The target is a bacterial BrnT family toxin: MKYTWDTEKNAANLKRHKIAFEDAKRIFENPTVEKIDNRFDYGEVRVYAIGLVNGLEITVIYTDRANNERRIISAWRSEPHERRTYWKNLED

The starting minibinder is: SRRELRELIRLLEQAIRAIEEGQIEKLISILREFLKRSRGKIRNAEKLRRNLERFARELEKNPGGGFFQDEDAQEAAIELLEKLKAAIEEQARQ

Predicted starting complex, target first:
Amino acid sequence: MKYTWDTEKNAANLKRHKIAFEDAKRIFENPTVEKIDNRFDYGEVRVYAIGLVNGLEITVIYTDRANNERRIISAWRSEPHERRTYWKNLED
Amino acid sequence: SRRELRELIRLLEQAIRAIEEGQIEKLISILREFLKRSRGKIRNAEKLRRNLERFARELEKNPGGGFFQDEDAQEAAIELLEKLKAAIEEQARQ
């Protein structure tokens, strides 16, 4: 899996959320809880994913492209409702 | 009427400010009012109105679902609101 992102969005995400996309991509090293992001017609399929980095629940928005490329769009420390969703859905 | 269209434009401006100020309940209230009052009133922008209706529904289902943490989604919402505003402004000039 090759990870990509917009450099300016990564810098803004780090400034606002204290999470660099280089660190956010690490949620995919462990089980994630995922669903399609239906808030808008983005012109691509975006996925809402919750996972763990260093024991912390992190939410990531991504889209997959050709050639095994995963593009990271947004990342933030999961909110309380998102954290509950993560642990509830790990039971399978 | 042109007065009605101007009132719809003001609602869209208020929605943009609510996003910028992080006011989730105000945003939901404004979107509900806009969608109700704009029904059947906007020409050549029905897809944009349907997209806004979808966003409002998703927001109401999960108000704690991270919209105000997701700058990219906020940009998408503002772009949609501005496109609707522009469509209504053009209609008001006719």

All structures and binding outcomes here are predictions from modeled target–binder complexes, not measurements.

What happens when the binder takes F55→S, F68→H and A73→G together? Computed binding stays about level, so the starting design remains the current lead. S55 still rests against target F40 and adds a hydrogen bond to the backbone of target R39. H68 keeps a backbone bond to target R16 and reaches target E79, while position 73 stays marginal. Binder L80 loses target F40, which may offset the gains.

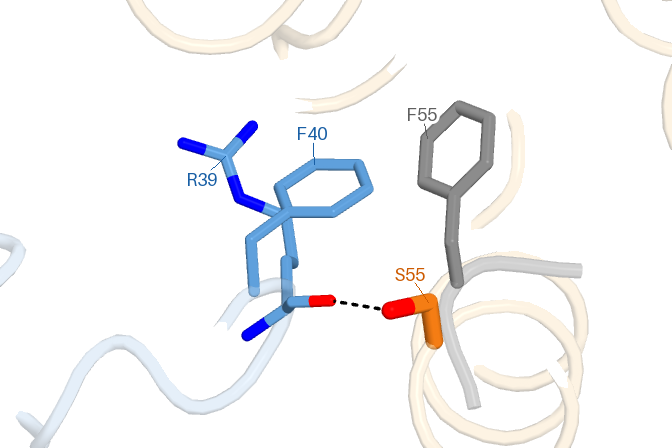
F55→S beside target R39 and F40, with the old side chain gray, the new one orange and target residues blue. Here and below, any dashes link polar atoms that lie close in one sampled model; some don't hold up in repeat predictions, and the text doesn't count them.

How do E58→Q, G66→L, D70→Q and L80→I fare? The variant is far less likely to bind, by the model, and cannot be placed reliably on the target. Binder D70 had formed a salt bridge with target R39, a hydrogen bond with S74 and a contact with W76. Neutral glutamine cannot supply that salt bridge, though any of the four edits could contribute.

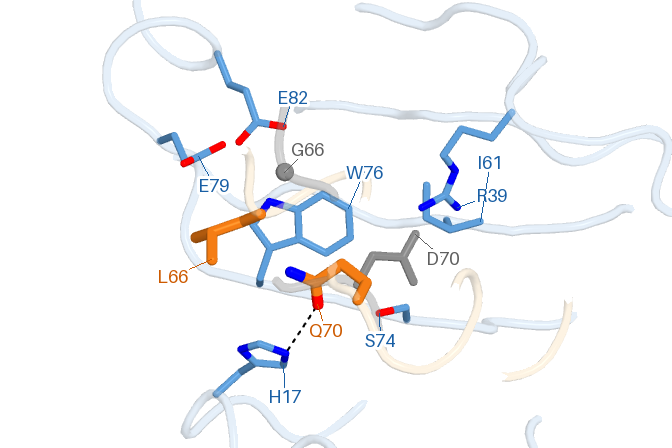
D70→Q and G66→L with target R39, S74, W76 and E79.

What about K47→R, Q69→A, D70→N and A76→L? Computed binding goes down. The binder shifts position: of its target partners, N70 keeps W76 but loses R39 and S74, and A69 gives up H17, W76 and E79. New backbone bonds from binder R47 to target D41 and Y42, and broader packing by binder L76, apparently do not compensate.

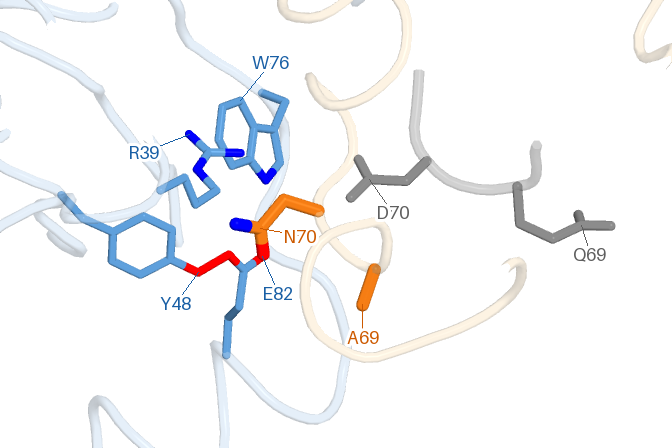
D70→N and Q69→A near target R39, Y48 and W76, with the old binder laid onto the new pose.

Do G66→T and E71→L make a difference? They are predicted to improve binding, and this variant becomes the current lead. Where glycine only grazed the surface, T66 hydrogen-bonds to target Y48 and sits against W76 and E82. L71 gives up a salt bridge to target R16 but lies against both R16 and A12. Leucine can suit the greasy stem of an arginine, so better packing at either site could explain the gain.

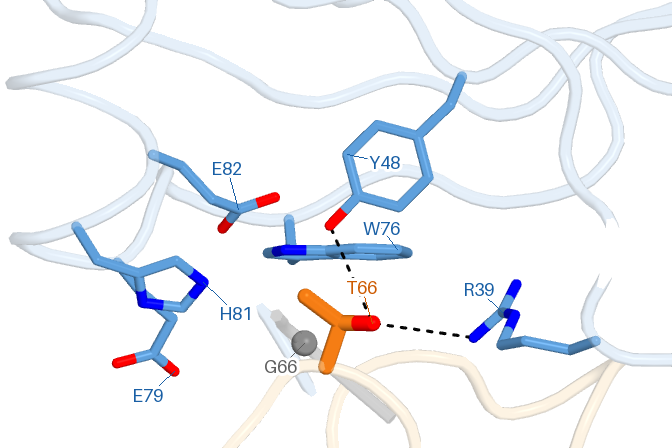
G66→T among target Y48, W76, E79 and E82.

What do A77→L and L80→K do to this new lead? The variant is predicted to bind more weakly and is set aside. Both positions touch target F40 before and after, but binder N51 loses its bond to the backbone of target D41, and binder R54 leaves target R39 and F40. The new side chains may nudge the neighboring helix away from this target loop.

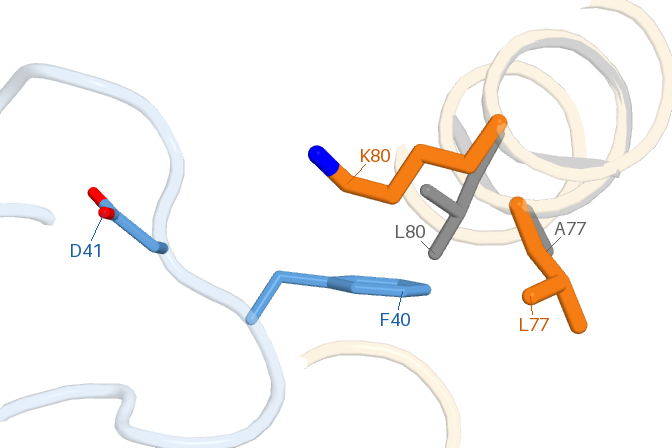
L80→K and A77→L next to target F40 and D41.

And F55→S, N62→W and Q69→A? Computed binding goes up, making this the current lead. Binder N62 had no stable partner, whereas W62 spreads its broad ring across target K35, D37, R39 and Y48. S55 bonds to the backbone of target R39, and A69 keeps target H17 and W76 while releasing E79. Binder L59 and P63 also join the interface. Tryptophan is a plausible driver, but the three edits arrive together.

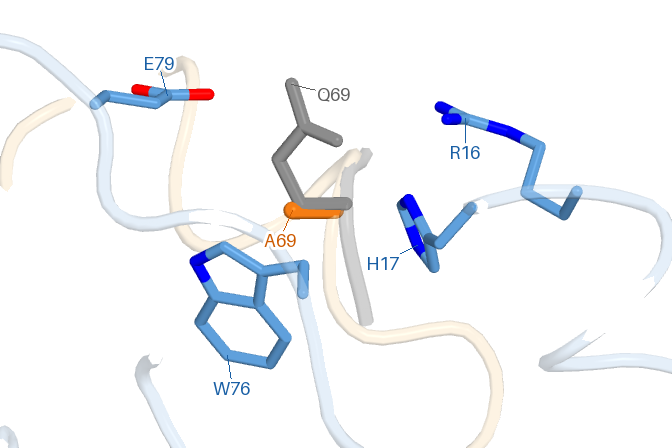
Q69→A with target R16, H17, W76 and E79.

How does the lead respond to E58→L and D72→F? It becomes far less likely to bind, by the model, and no dependable complex emerges. Binder D72 had paired with target K9 and R46, two positive charges that phenylalanine cannot balance. That is a likely cost, although E58→L also alters a residue lying against target N38 and R39.

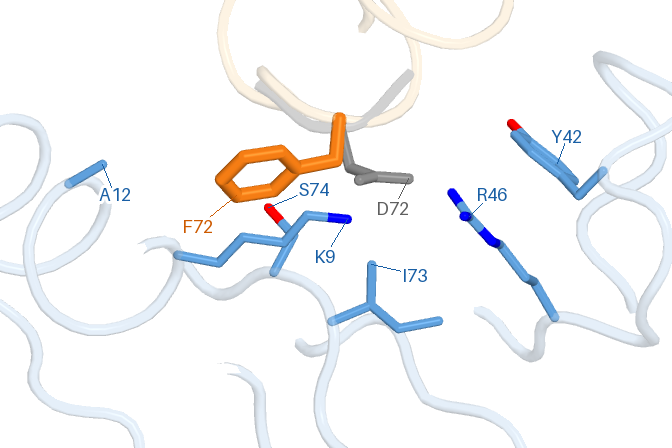
D72→F near target K9, R46 and I73.

What comes of D70→E, A76→V and A77→I? Predicted binding falls sharply, leaving the binder's placement uncertain. Glutamate keeps the charge of D70 but carries it one carbon farther out, which may spoil the fit to target R39 and S74. Alternatively, the branched side chains at 76 and 77 may crowd target F40, where two alanines had fitted.

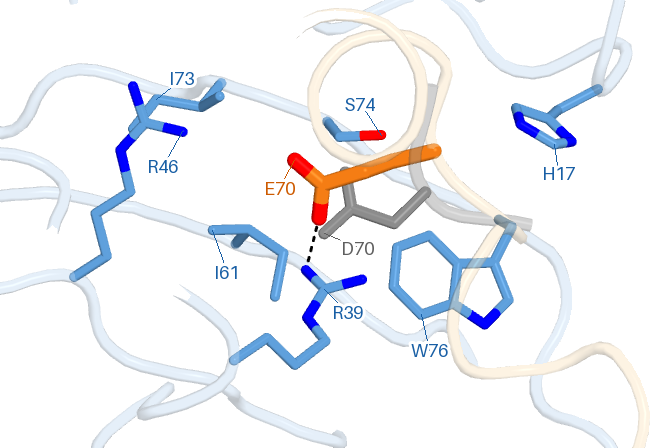
D70→E among target R39, R46, S74 and W76.

Do S1→M and A76→Q change anything? Computed binding is essentially unchanged, and the lead stays as it is. Binder position 1 has no lasting contact with the target either way. Q76 lies against target F40 and Y42 just as alanine did, suggesting room for a longer, flexible side chain. Binder F68 loses its backbone bond to target R16 at no evident net cost.

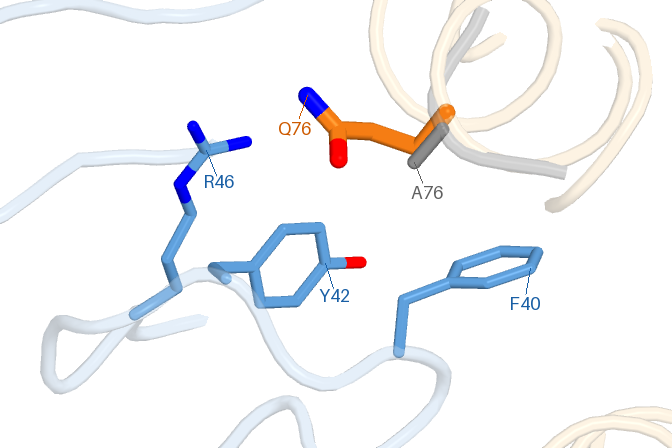
A76→Q beside target F40, Y42 and R46.

What is the effect of N51→H, A69→T and D70→V? They are predicted to impair binding severely, and the model finds no convincing arrangement. Valine can make neither the salt bridge nor the side-chain hydrogen bond of binder D70. Threonine also adds a branch where A69 met target H17 and W76, while binder N51 had only brushed target D41.

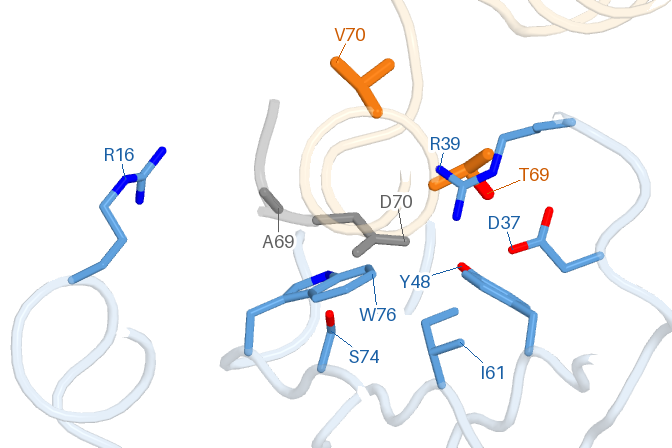
D70→V and A69→T near target R39, S74 and W76, with the variant laid onto the earlier design's pose.

Where do E58→L, F67→W and A73→L take the design? It is predicted to bind much more weakly. L73 reaches more of the target loop, touching R39, F40 and Y42, but W67 loses the phenylalanine's contact with target F40, and L58 loses target N38. Binder S55 drops its backbone bond and L59 comes away too, so the added bulk may wedge these residues off the loop.

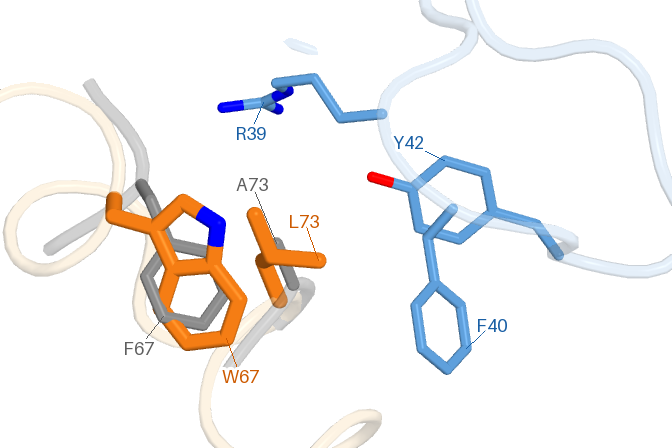
A73→L and F67→W with target R39, F40 and Y42.

How about G65→H, D70→S and A76→I? Computed binding drops steeply. H65 gains contacts with target E79, H81 and E82, and I76 keeps target F40 and Y42. S70, however, only skims target S74 and W76 and has no salt bridge to R39. The new histidine contacts seem a poor exchange for those of the aspartate.

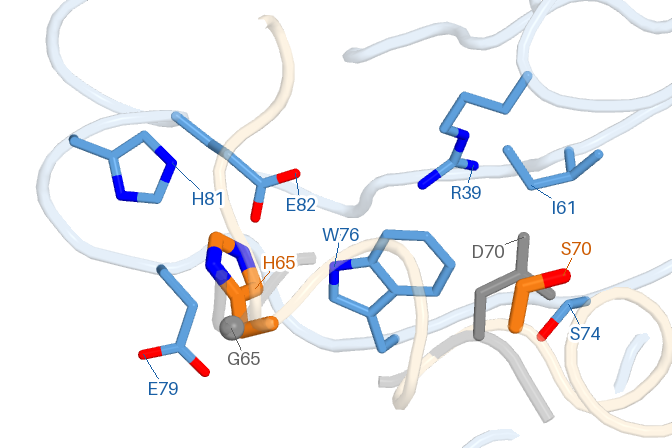
D70→S and G65→H with target R39, S74, W76, H81 and E82.

What if the edits are A69→L and D70→I? By the model, binding becomes far less likely, with no trustworthy pose. Isoleucine puts a hydrocarbon where binder D70 met the charge of target R39 and the hydroxyl of S74, probably leaving both unsatisfied. Leucine may also fit poorly where A69 sat against target W76.

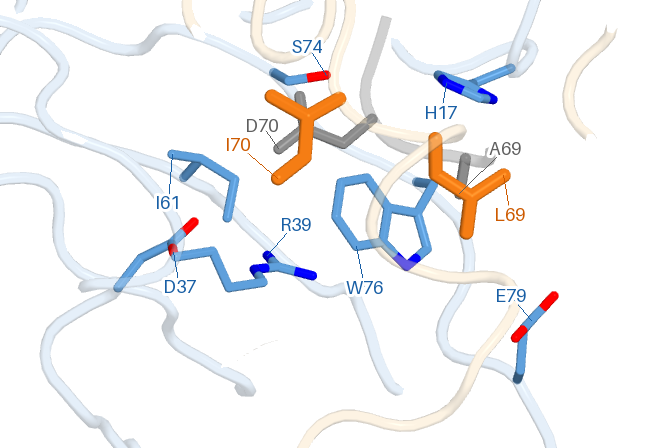
D70→I and A69→L near target H17, R39, S74 and W76.

What follows from W62→N and E82→R on the binder? Predicted binding is much weaker. N62 hydrogen-bonds to target H81 but abandons the tryptophan's patch on target K35, D37, R39 and Y48, and binder L59 and P63 lose their packing too. Since binder position 82 has no steady target contact in either form, the result points to W62 as an important support.

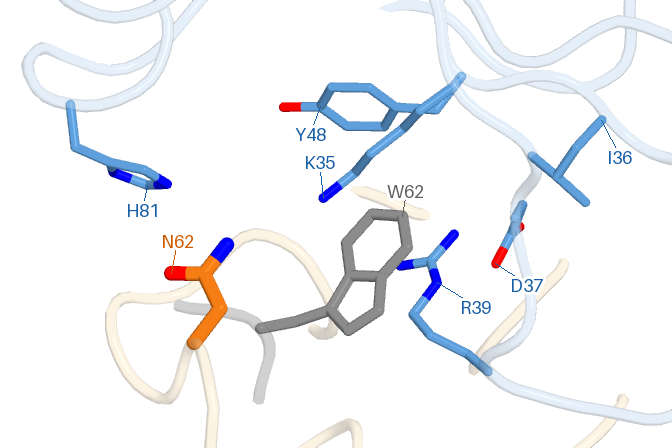
W62→N among target K35, D37, R39, Y48 and H81.

How do A56→V, G64→A, F68→I and A76→Q play out? This variant is predicted to bind more tightly and becomes the current lead. The contacts do not explain why. Binder positions 56 and 64 have no stable target partner, I68 loses the backbone bond to target R16, and Q76 keeps target Y42 but not F40. The edits might steady the binder's own helices, as alanine in place of glycine often does, but that is conjecture.

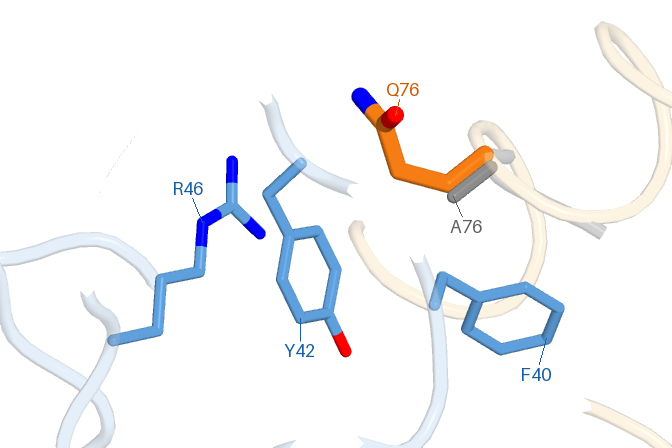
A76→Q with target F40, Y42 and R46.

What do L59→E, F67→L and D72→F bring? Computed binding goes down by a wide margin. F72 touches target K9, I73 and S74, but the salt bridges to K9 and R46 are gone. E59 loses the leucine's packing against target R39 and F40, and binder W62 loses part of its patch, although L67 retains target F40. Lost charge pairing and lost packing probably both count.

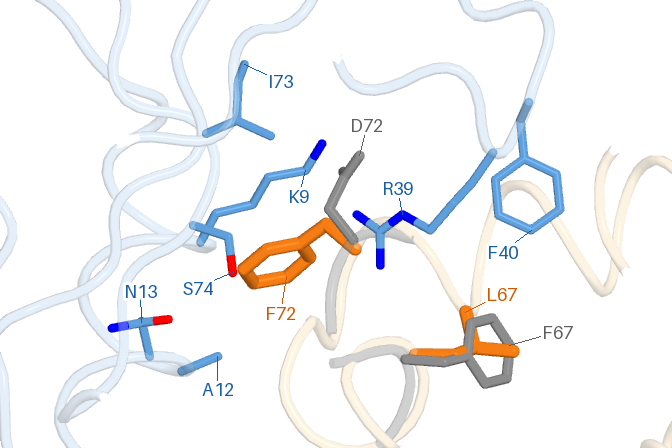
D72→F and F67→L near target K9, F40, I73 and S74.

And the combination of P63→R, T66→K, D70→F and Q76→A? It is far less likely to bind, by the model, which settles on no reliable complex. The edits replace binder residues that met target H81, Y48, W76, R39 and Y42. They also remove a negative charge and add two positive ones, which may be unwelcome around target R39.

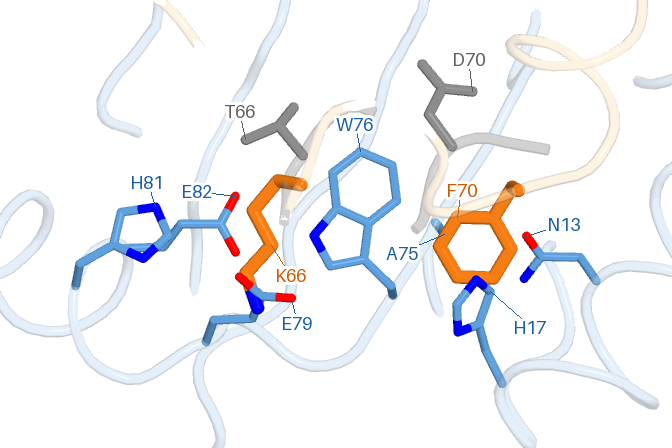
D70→F and T66→K near target H17, W76, E79 and E82, with the variant laid onto the earlier design's pose.

What happens with three aromatic edits, D70→Y, E75→W and A77→W? They are predicted to impair binding greatly. Y70 packs widely and hydrogen-bonds to target D37 and R46, W75 lies against target K9 and A12, and W77 stays on target F40. Yet the salt bridges from binder 70 to target R39 and from binder 75 to target K9 disappear, and binder S55, L59 and T66 each lose a contact. Touching more residues apparently cannot replace matching charge and shape.

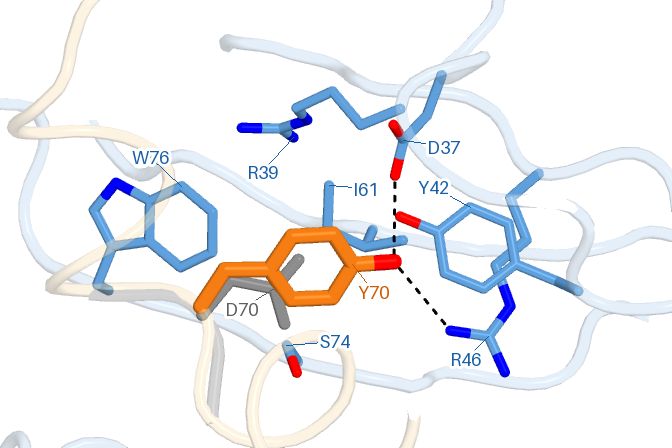
D70→Y among target D37, R39, Y42, R46 and W76.

How does a variant with S55→W, W62→I, D70→Q and A77→V do? Its computed binding is far lower, and its position on the target is unresolved. It replaces the serine and aspartate that bonded to target R39 along with the tryptophan that lay against it, and enlarges a residue facing target F40. Any of these could be responsible.

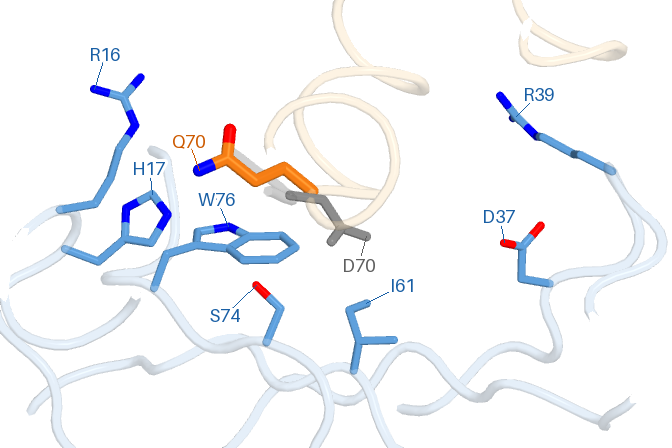
D70→Q with target D37, R39, S74 and W76.

The best design overall is the lead carrying F55→S, A56→V, N62→W, G64→A, G66→T, F68→I, Q69→A, E71→L and A76→Q. Its interface is modeled with confidence, and it is predicted to bind far more tightly than the starting design.

Its sequence is: SRRELRELIRLLEQAIRAIEEGQIEKLISILREFLKRSRGKIRNAEKLRRNLERSVRELEKWPAGTFIADLDAQEQAIELLEKLKAAIEEQARQ

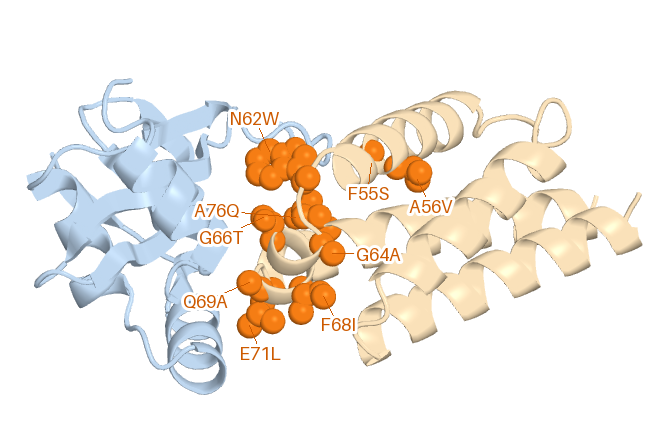
The whole final complex, with the target pale blue, the binder pale orange and side chains that differ from the start as orange spheres.

The predictions favor a binder that meets this target's positive charges with well-placed acids. Binder D70 pairs with target R39 and bonds to S74, despite the like charge of target D37 nearby. Binder D72 bridges target K9 and R46, and binder E75 also pairs with K9. Every variant replacing D70 or D72 does worse in the model, even with glutamate at 70, though each carries other edits too.

Around those charges, the predictions favor close packing: tryptophan at binder 62 over target K35, D37, R39 and Y48, compact T66 and A69 against target W76, and leucine at 71 against target A12 and R16. Target F40 is surrounded by the binder's hydrophobic L59 and F67 and its small S55, A73 and A77, while position 76 accepts alanine or glutamine beside target Y42. The changes to avoid, by the model, are removing the acids, giving up W62, and adding bulk at binder 67, 73 or 77, where larger side chains appear only in variants predicted to bind more weakly.